# Mutating an antibody Fv against a CASTOR ACT domain-containing protein

The target was a CASTOR ACT domain-containing protein from Flavobacteriales, and the sequence used may represent a single domain of it.

Target sequence: MNFQFYLFPKKYVFTKSIGFDKHSLLFFNESKYNTSIIEKSKALNLRIDYTFESRCIKLMTKTKLTDVGISSKITSILASNDIPCNVISGYENDYFFVPVNDGLKAFQILNSLS

Starting Fv: VH: EVQLVESGGGLVQPKGSLKLSCAASGFTFSDYSMNWVRQAPGKGLEWVARIMSKRLNYVTYYADSVKDRFTISRDDSQSMLYLQMNNLKTEDTAMYYCVRSDFAYWGQGTSVTVSS VL: DIQMTQSPASLSASVGETVTITCRASGNVLGLLAWFQQKQGKSPQLLVYNSKNLKDGVPSRFSGSGSGTQYSLKINSLQPEDFGSYYCQHSVTDIRTFGGGTKLEIK

The two are predicted to dock like this:
Amino acid sequence: MNFQFYLFPKKYVFTKSIGFDKHSLLFFNESKYNTSIIEKSKALNLRIDYTFESRCIKLMTKTKLTDVGISSKITSILASNDIPCNVISGYENDYFFVPVNDGLKAFQILNSLS
Amino acid sequence: EVQLVESGGGLVQPKGSLKLSCAASGFTFSDYSMNWVRQAPGKGLEWVARIMSKRLNYVTYYADSVKDRFTISRDDSQSMLYLQMNNLKTEDTAMYYCVRSDFAYWGQGTSVTVSS
Amino acid sequence: DIQMTQSPASLSASVGETVTITCRASGNVLGLLAWFQQKQGKSPQLLVYNSKNLKDGVPSRFSGSGSGTQYSLKINSLQPEDFGSYYCQHSVTDIRTFGGGTKLEIK
Repeated sequence: MNFQFYLFPKKYVFTKSIGFDKHSLLFFNESKYNTSIIEKSKALNLRIDYTFESRCIKLMTKTKLTDVGISSKITSILASNDIPCNVISGYENDYFFVPVNDGLKAFQILNSLS
Repeated sequence: EVQLVESGGGLVQPKGSLKLSCAASGFTFSDYSMNWVRQAPGKGLEWVARIMSKRLNYVTYYADSVKDRFTISRDDSQSMLYLQMNNLKTEDTAMYYCVRSDFAYWGQGTSVTVSS
Repeated sequence: DIQMTQSPASLSASVGETVTITCRASGNVLGLLAWFQQKQGKSPQLLVYNSKNLKDGVPSRFSGSGSGTQYSLKINSLQPEDFGSYYCQHSVTDIRTFGGGTKLEIK
């Protein structure tokens, strides 16, 4: 089984946000605040506080929200190789956020899966 | 230059205890999970224990052969890895290596002999 | 735990020959398999990681292949410095099991 991955060229950060911005990679409403994932350059330009400077790796293989196991296995493999990971499950695809300095290593590991 | 230097090996009697140390330098120690690997005389490599990095909450794993007798630990402020070995058995006789998580960097090893 | 079975346990060969060492896993290791070389009296050295990737500085006469549960290390045109012991290891789980080793001796 072959998995296809795409490493986004830009760097991303996690922020707290009050308002929706259509250019955010993610906007997620949480009761007391909103979580946004935006390009690092945008956070710097707007002087927004942020955390978890990261790279984003998209699993190009479509997944259903009811599918079980694949994202868990990927995160476990990354952790076993010293890479912490945050997973965002989209409607059709999963997205893996890893520390910025681990992006190329993570991508190489995931492309080696066979 | 990445360096791993083990110490604390020696001769010990069965049921005794010994604490191994590994001094790390040349990299940000707290970012890496660390391992102990051993090799009995004339035998193959056996993974012993692993402690995850700070970013992965220092979770520990052990081979079944040493579980409940050995304790892996680390001191990130001193860049030190440890292996506390209790209730030692003759089959624990081996060269013990300190190994970084990528397995690209190994120490020279420290020898442990368990003999009555 | 995933167990690793290496074959052969020992192998005699002459300089210039091509040899292949195999490693079989008891469960799928998804290409996350490494090969190590250990010369007498020395610490092991990483040769291949993620089944096919040569570590920097490793001669191109070494190559790794395989997927799933079956993996091989091939050494083309053996040199005197290639004799020693070889070990496979998986990194698919938090347990890092080694194979039993293959001793490569000069004929």

The site covered a helical stretch of the target from Lys73 to Asn81, the loop after it carrying Asp82 and Pro84, and a second helical stretch from Asp102 to Ser112, followed by the terminal Leu113 and Ser114. The starting heavy chain sat mainly over the loop, while the light chain reached both helices and the terminus. Numbering is sequential along each chain and follows no antibody scheme.

Nothing was measured: the structures were computed, and every binding outcome was inferred from them. Each round mutated the best design so far, called the template, and was compared with it.

## 1. Light-chain L30M/S91G

Light-chain L30M/S91G was predicted to boost binding. In CDR-L1, Leu30 had rested against target Lys73 and shared a backbone hydrogen bond with Ser114. Methionine kept both and also reached target Met1, Ile77 and Leu113, suggesting that a longer, flexible side chain covered this largely hydrophobic patch better. Position 91 in CDR-L3 only grazed target Ser80 and Asn81, before and after. Neither mutation was tested alone, and both entered the template.

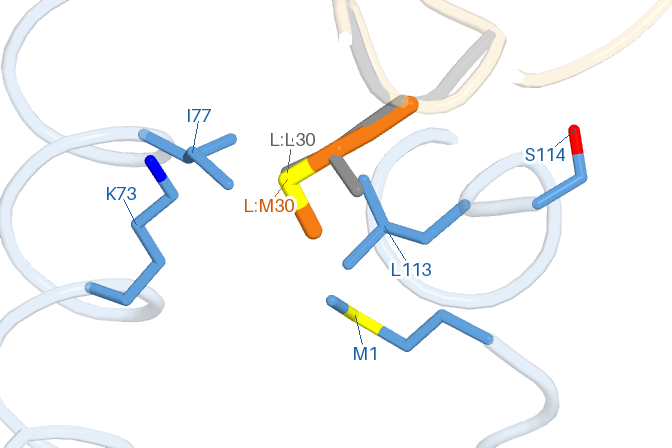
Light-chain L30M with target Met1, Lys73, Ile77, Leu113 and Ser114, showing the old side chain in gray, the new one in orange and target residues in blue. Dashes in these pictures mark polar contacts in a single prediction; the text follows the consensus of the predictions, so the two can differ.

## 2. Heavy-chain D31Q/S33Y and light-chain R96Q

With heavy-chain D31Q/S33Y and light-chain R96Q, predicted affinity fell sharply, and the complex could not be modelled reliably. Heavy-chain Ser33 had hydrogen-bonded to target Asp82 through both backbone and side chain, whereas Asp31 had only brushed it. Light-chain Arg96 had bonded to the backbone of target Ser80. A bulky tyrosine and a shorter, neutral glutamine could each have disrupted these bonds. The template was kept.

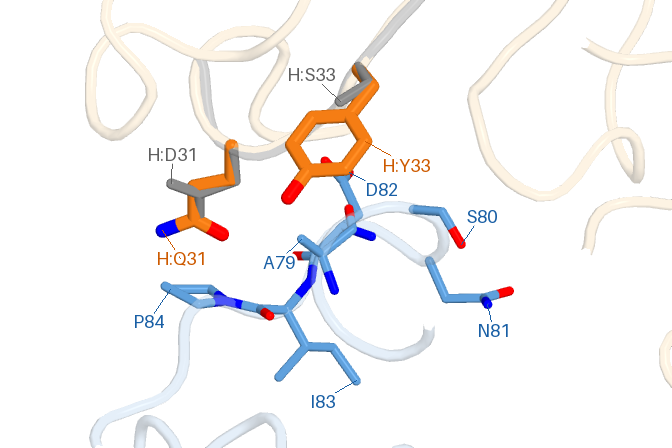
Heavy-chain S33Y and D31Q, laid onto the template's pose, beside target Ala79 to Pro84.

## 3. Heavy-chain R50H/S53T

Heavy-chain R50H/S53T was predicted to diminish binding greatly and left the Fv without a dependable placement. In CDR-H2, Arg50 had donated a hydrogen bond to the backbone of target Ser80, and Ser53 had bonded to target Asp82. Histidine lacks arginine's reach, and threonine's extra methyl group may have hindered its hydroxyl. The pair was discarded.

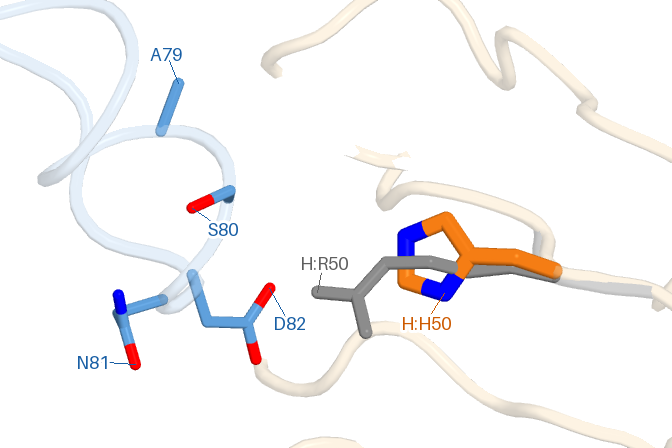
Heavy-chain R50H, laid onto the template's pose, near target Ala79, Ser80, Asn81 and Asp82.

## 4. Heavy-chain D31Y/S33N and light-chain G31Y

Predicted affinity fell steeply after heavy-chain D31Y/S33N and light-chain G31Y, and no credible complex emerged. Asparagine can form hydrogen bonds, but it may have been too large to replace heavy-chain Ser33 against target Asp82. The tyrosines added bulk where heavy-chain Asp31 had skimmed target Asp82 and light-chain Gly31 had skimmed target Ser112 and Ser114. These effects could not be separated, and none of the mutations was retained.

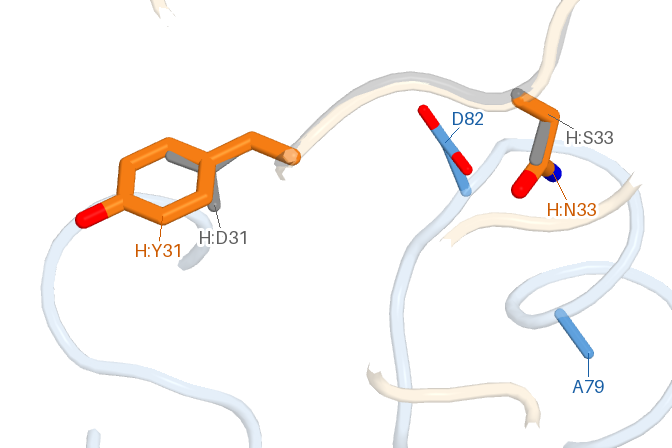
Heavy-chain D31Y and S33N, laid onto the template's pose, with target Ala79 and Asp82.

## 5. Heavy-chain R50H

On its own, heavy-chain R50H was predicted to diminish binding. Histidine lost the bond to the backbone of target Ser80 and made no lasting contact in its place. The light chain also lost contacts: Met30 with target Ile77, Asn50 with target Ser112, and Arg96 with the target Ser80 backbone. Arg50 therefore seemed to help position the whole Fv, and it stayed. The fall was smaller than in round 3, suggesting that S53T had added to that loss.

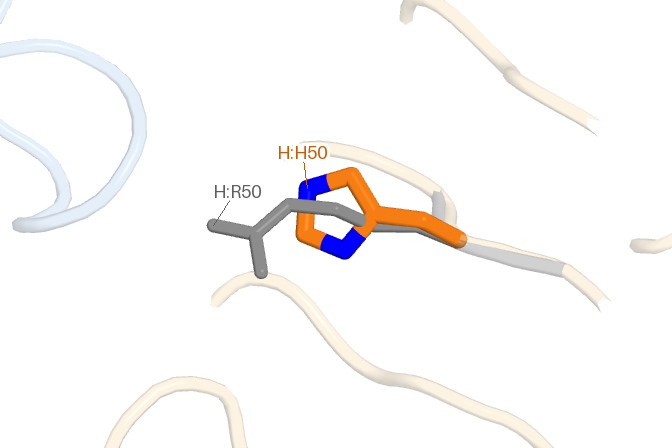
Heavy-chain R50H, with the template laid onto the variant's pose and no target residue close enough to be drawn.

## 6. Heavy-chain S33H

Heavy-chain S33H alone made predicted affinity fall sharply, leaving the binding mode uncertain. The serine in CDR-H1 had held a small hydroxyl against target Asp82, and an imidazole ring probably could not fit that geometry. Tyrosine and asparagine, also larger than serine, had appeared in the sharp falls of rounds 2 and 4. Ser33 remained in the template.

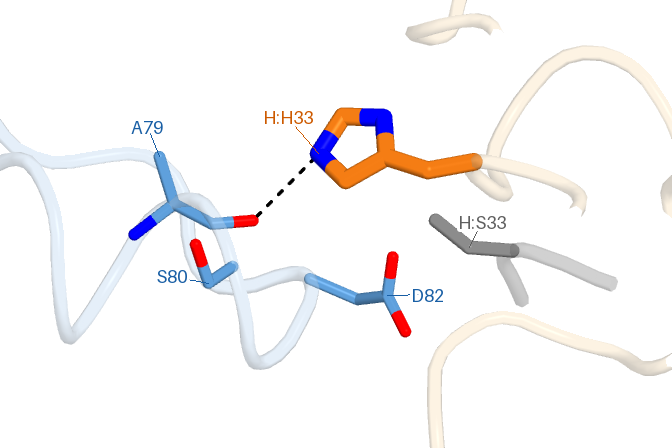
Heavy-chain S33H next to target Ala79, Ser80 and Asp82.

## 7. Light-chain Y49L

Light-chain Y49L left predicted affinity essentially unchanged. This framework tyrosine had made only glancing contact with target Gln108, and leucine made no consistent contact. The position appeared to contribute little, and the mutation was not adopted.

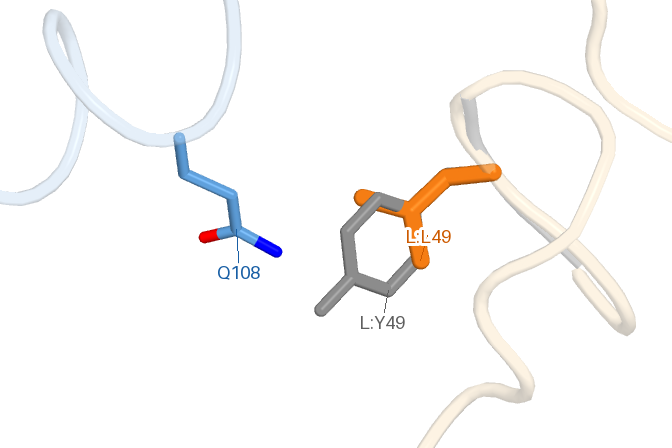
Light-chain Y49L near target Gln108.

## 8. Heavy-chain L56F

Predicted affinity held steady with heavy-chain L56F. Phenylalanine lay against target Ala79, Asp82 and Pro84, just as leucine had. This part of the loop apparently accepted either hydrophobic side chain without rewarding the larger one, so Leu56 was kept.

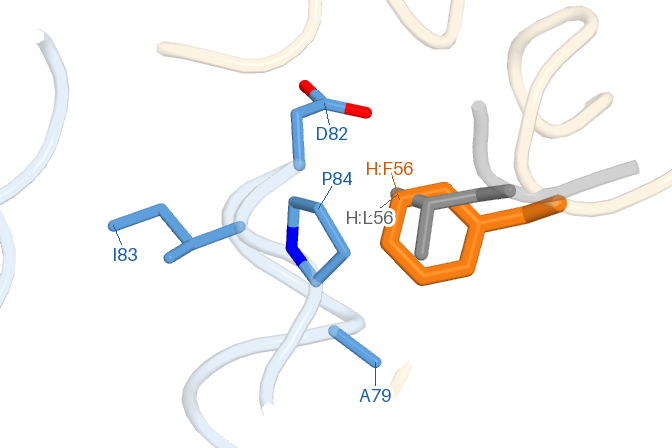
Heavy-chain L56F with target Ala79, Asp82, Ile83 and Pro84.

## 9. Light-chain D94F

Predicted affinity rose with light-chain D94F. In the template, this CDR-L3 aspartate had leaned against target Ser80 without a hydrogen bond. Phenylalanine covered both Ser80 and Ala79, and light-chain Arg96 gained a further hydrogen bond to target Ser80. An aromatic ring probably suited these small, uncharged helix residues better than a carboxylate, which is costly to strip of water. The variant became the template.

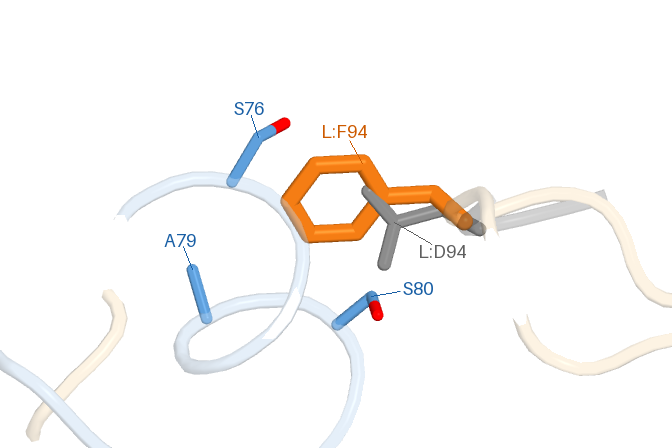
Light-chain D94F beside target Ser76, Ala79 and Ser80.

## 10. Heavy-chain L56F and light-chain M30D/R96Y

Combining heavy-chain L56F with light-chain M30D/R96Y was predicted to diminish binding severely, and no trustworthy complex was obtained. Light-chain Met30 had nestled among target Phe3, Lys73, Ile77 and Leu113, a mostly nonpolar setting for an aspartate. R96Y removed the arginine that bonded to target Ser80. Because L56F had been neutral in round 8, the light-chain mutations were the likelier causes. All were dropped.

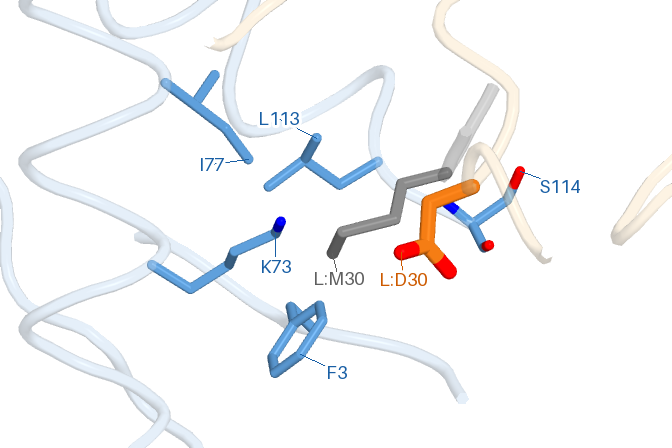
Light-chain M30D, laid onto the template's pose, among target Phe3, Lys73, Ile77, Leu113 and Ser114.

## 11. Heavy-chain Y32D/L56A and light-chain L32D

Heavy-chain Y32D/L56A with light-chain L32D caused a large fall in predicted affinity, with no well-defined docking. Light-chain Leu32 had contacted target Ile77 and Leu113, so aspartate would have put a charge against hydrophobic side chains. In the heavy chain, Y32D introduced a negative charge near target Asp82, and L56A shortened the side chain covering target Ala79 and Asp82. Any of these could have contributed, and the template stood.

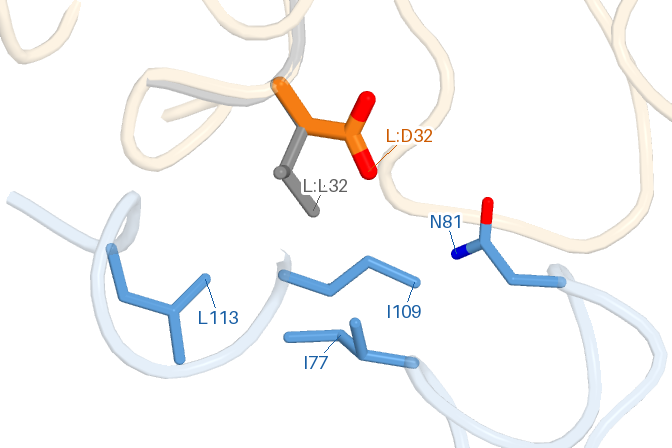
Light-chain L32D, laid onto the template's pose, with target Ile77, Asn81, Ile109 and Leu113.

## 12. Heavy-chain L56F and light-chain L32H

For heavy-chain L56F with light-chain L32H, predicted affinity fell far below the template's, and the modelled placement was unreliable. L56F had been tolerated alone on the earlier template, which pointed to L32H. Like aspartate in round 11, the polar histidine was probably a poor substitute for leucine against target Ile77 and Leu113. Neither mutation was kept.

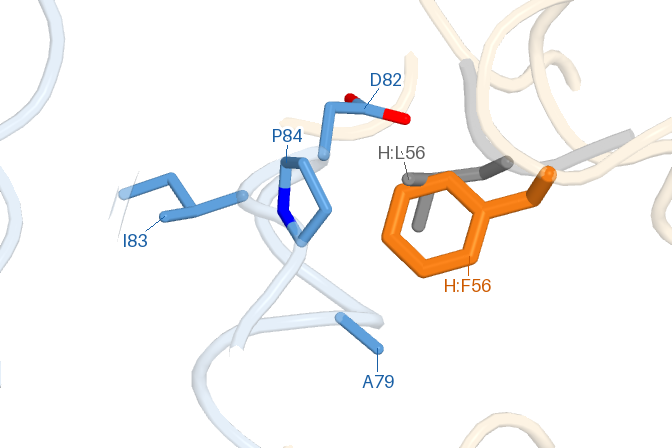
Heavy-chain L56F near target Ala79, Asp82, Ile83 and Pro84.

## 13. Light-chain M30W/L32I

Light-chain M30W/L32I made no appreciable difference to predicted affinity. Tryptophan preserved methionine's contacts with target Phe3, Lys73, Ile77 and Leu113, along with the backbone bond to Ser114. Isoleucine kept target Leu113 but lost Ile77. Elsewhere in the light chain, Gly91 gained backbone hydrogen bonds to target Ser80 and Asn81, and Ser67 met target Ser114, while Arg96 lost its additional bond to target Ser80. Gains and losses may have cancelled, and the template did not change.

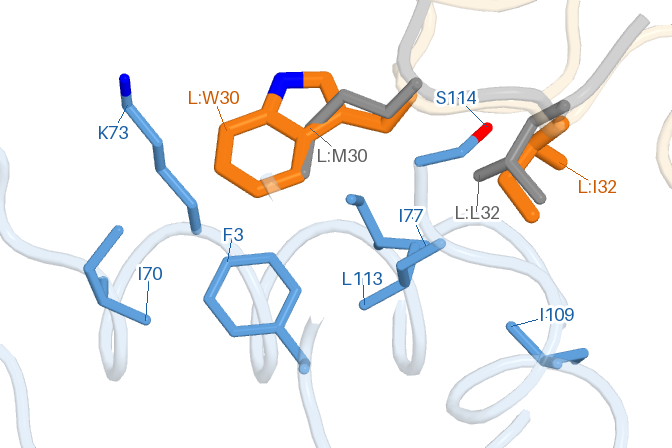
Light-chain M30W and L32I with target Phe3, Ile70, Lys73, Ile77, Ile109, Leu113 and Ser114.

## 14. Heavy-chain R55G/L56F and light-chain G91L

Predicted affinity stayed level after heavy-chain R55G/L56F and light-chain G91L. Glycine gave up Arg55's salt bridge to target Asp102, its bond to the Asp82 backbone and its contact with Pro84. Phe56 spread beyond target Ala79 and Asp82 to Ile83 and Pro84, while light-chain Leu91, like glycine, scarcely reached target Ser80. Either Arg55 mattered less than its contacts implied, or the other mutations compensated. The set was not carried forward.

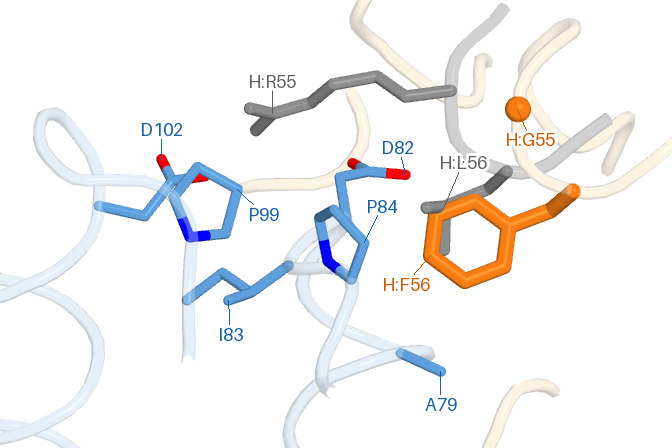
Heavy-chain L56F and R55G with target Ala79, Asp82, Ile83, Pro84, Pro99 and Asp102.

## 15. Light-chain M30W/L32I/N50Y

Light-chain M30W/L32I/N50Y was predicted to boost binding. In CDR-L2, Asn50 had touched only target Ser112, whereas tyrosine lay along Gln108, Ile109 and Ser112. Trp30 exchanged target Leu113 for Ile70, and Ile32 again kept only Leu113. Since M30W/L32I had been neutral on the same template, the gain could be traced to adding N50Y, whose ring probably buried more of the target's C-terminal helix. All three mutations joined the template.

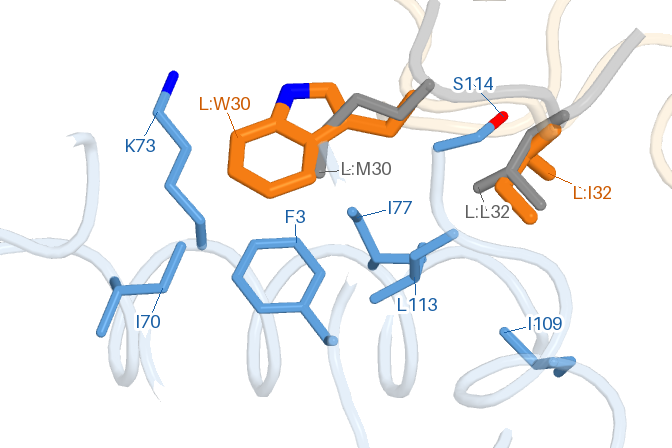
Light-chain M30W and L32I among target Phe3, Ile70, Lys73, Ile77, Ile109, Leu113 and Ser114.

## 16. Heavy-chain S53E and light-chain N53I/I95P

With heavy-chain S53E and light-chain N53I/I95P, predicted affinity rose. Light-chain Asn53 had hardly reached target Gln108 and Ser112, whereas isoleucine settled against Gln108. Position 95 made no stable target contact as either residue, but proline may have reshaped CDR-L3, where Val92 gained a backbone bond to target Ser80.

The heavy-chain contacts did not explain the rise. Glu53 placed a like charge near target Asp82, Ser33 lost its backbone bond to that residue, Arg50 lost its bond to target Ser80, and Arg55 left target Pro84. No mutation could be credited individually, and the whole variant became the template.

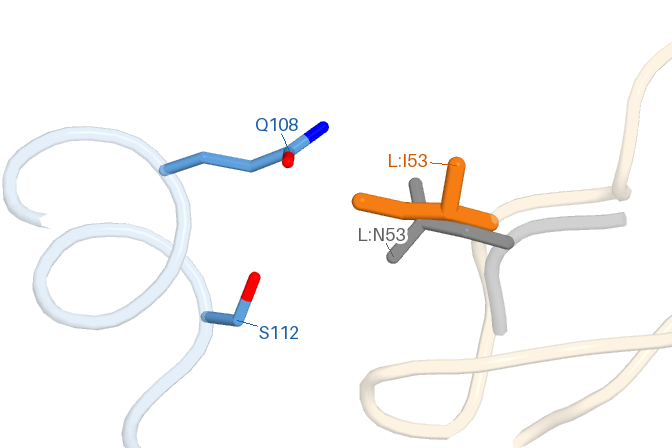
Light-chain N53I beside target Gln108 and Ser112.

## 17. Light-chain R96E

Light-chain R96E was predicted to diminish binding drastically, and the complex lost any convincing arrangement. Arginine had donated a hydrogen bond to the backbone of target Ser80, which a charged glutamate cannot do. The reversed charge may also have been repelled by target Asp82. Glutamine and tyrosine at this position had likewise accompanied large falls, and Arg96 was retained.

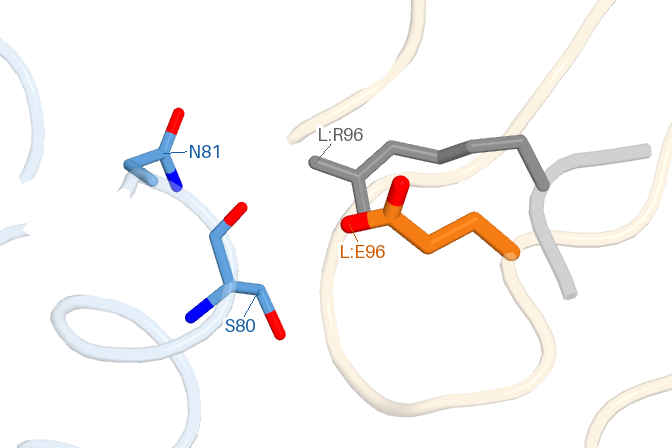
Light-chain R96E near target Ser80 and Asn81.

## The resulting design

The round 16 variant was the best overall, with a confidently modelled interface and a predicted affinity far above that of the starting Fv. It carried heavy-chain S53E and light-chain L30W/L32I/N50Y/N53I/S91G/D94F/I95P.

Final Fv: VH: EVQLVESGGGLVQPKGSLKLSCAASGFTFSDYSMNWVRQAPGKGLEWVARIMEKRLNYVTYYADSVKDRFTISRDDSQSMLYLQMNNLKTEDTAMYYCVRSDFAYWGQGTSVTVSS VL: DIQMTQSPASLSASVGETVTITCRASGNVWGILAWFQQKQGKSPQLLVYYSKILKDGVPSRFSGSGSGTQYSLKINSLQPEDFGSYYCQHGVTFPRTFGGGTKLEIK

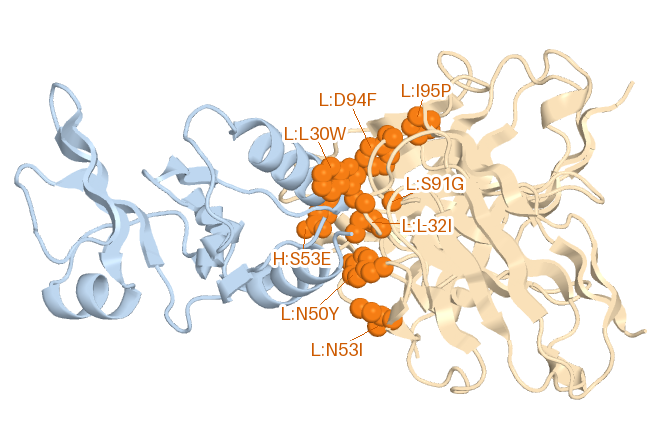
The whole final complex, with the target in pale blue, the Fv in pale orange and the side chains that differ from the start as orange spheres.

## What the target wanted from a binder

The predictions favored a polar core around target Ser80 and Asp82. It needed a small serine at heavy-chain 33 and long, positively charged arginines at heavy-chain 50 and light-chain 96. In the final model, Ser33 hydrogen-bonded to Asp82, Arg50 formed a salt bridge with it, and Arg96 bonded to the Ser80 backbone.

Around that core, the predictions favored hydrophobic and aromatic side chains on the light chain: methionine or tryptophan at 30 for the target's Phe3, Lys73 and Ile77 patch, leucine or isoleucine at 32 for target Leu113, tyrosine at 50 along the C-terminal helix, and phenylalanine at 94 over target Ser80. Isoleucine at light-chain 53 fitted this pattern but was never tested alone. Heavy-chain 56 accepted leucine or phenylalanine, and light-chain 49 appeared to matter little.

The changes most clearly disfavored were enlarging heavy-chain Ser33 and replacing either core arginine. Polar or charged residues at light-chain 30 and 32 also looked best avoided, although that evidence came only from combined mutations.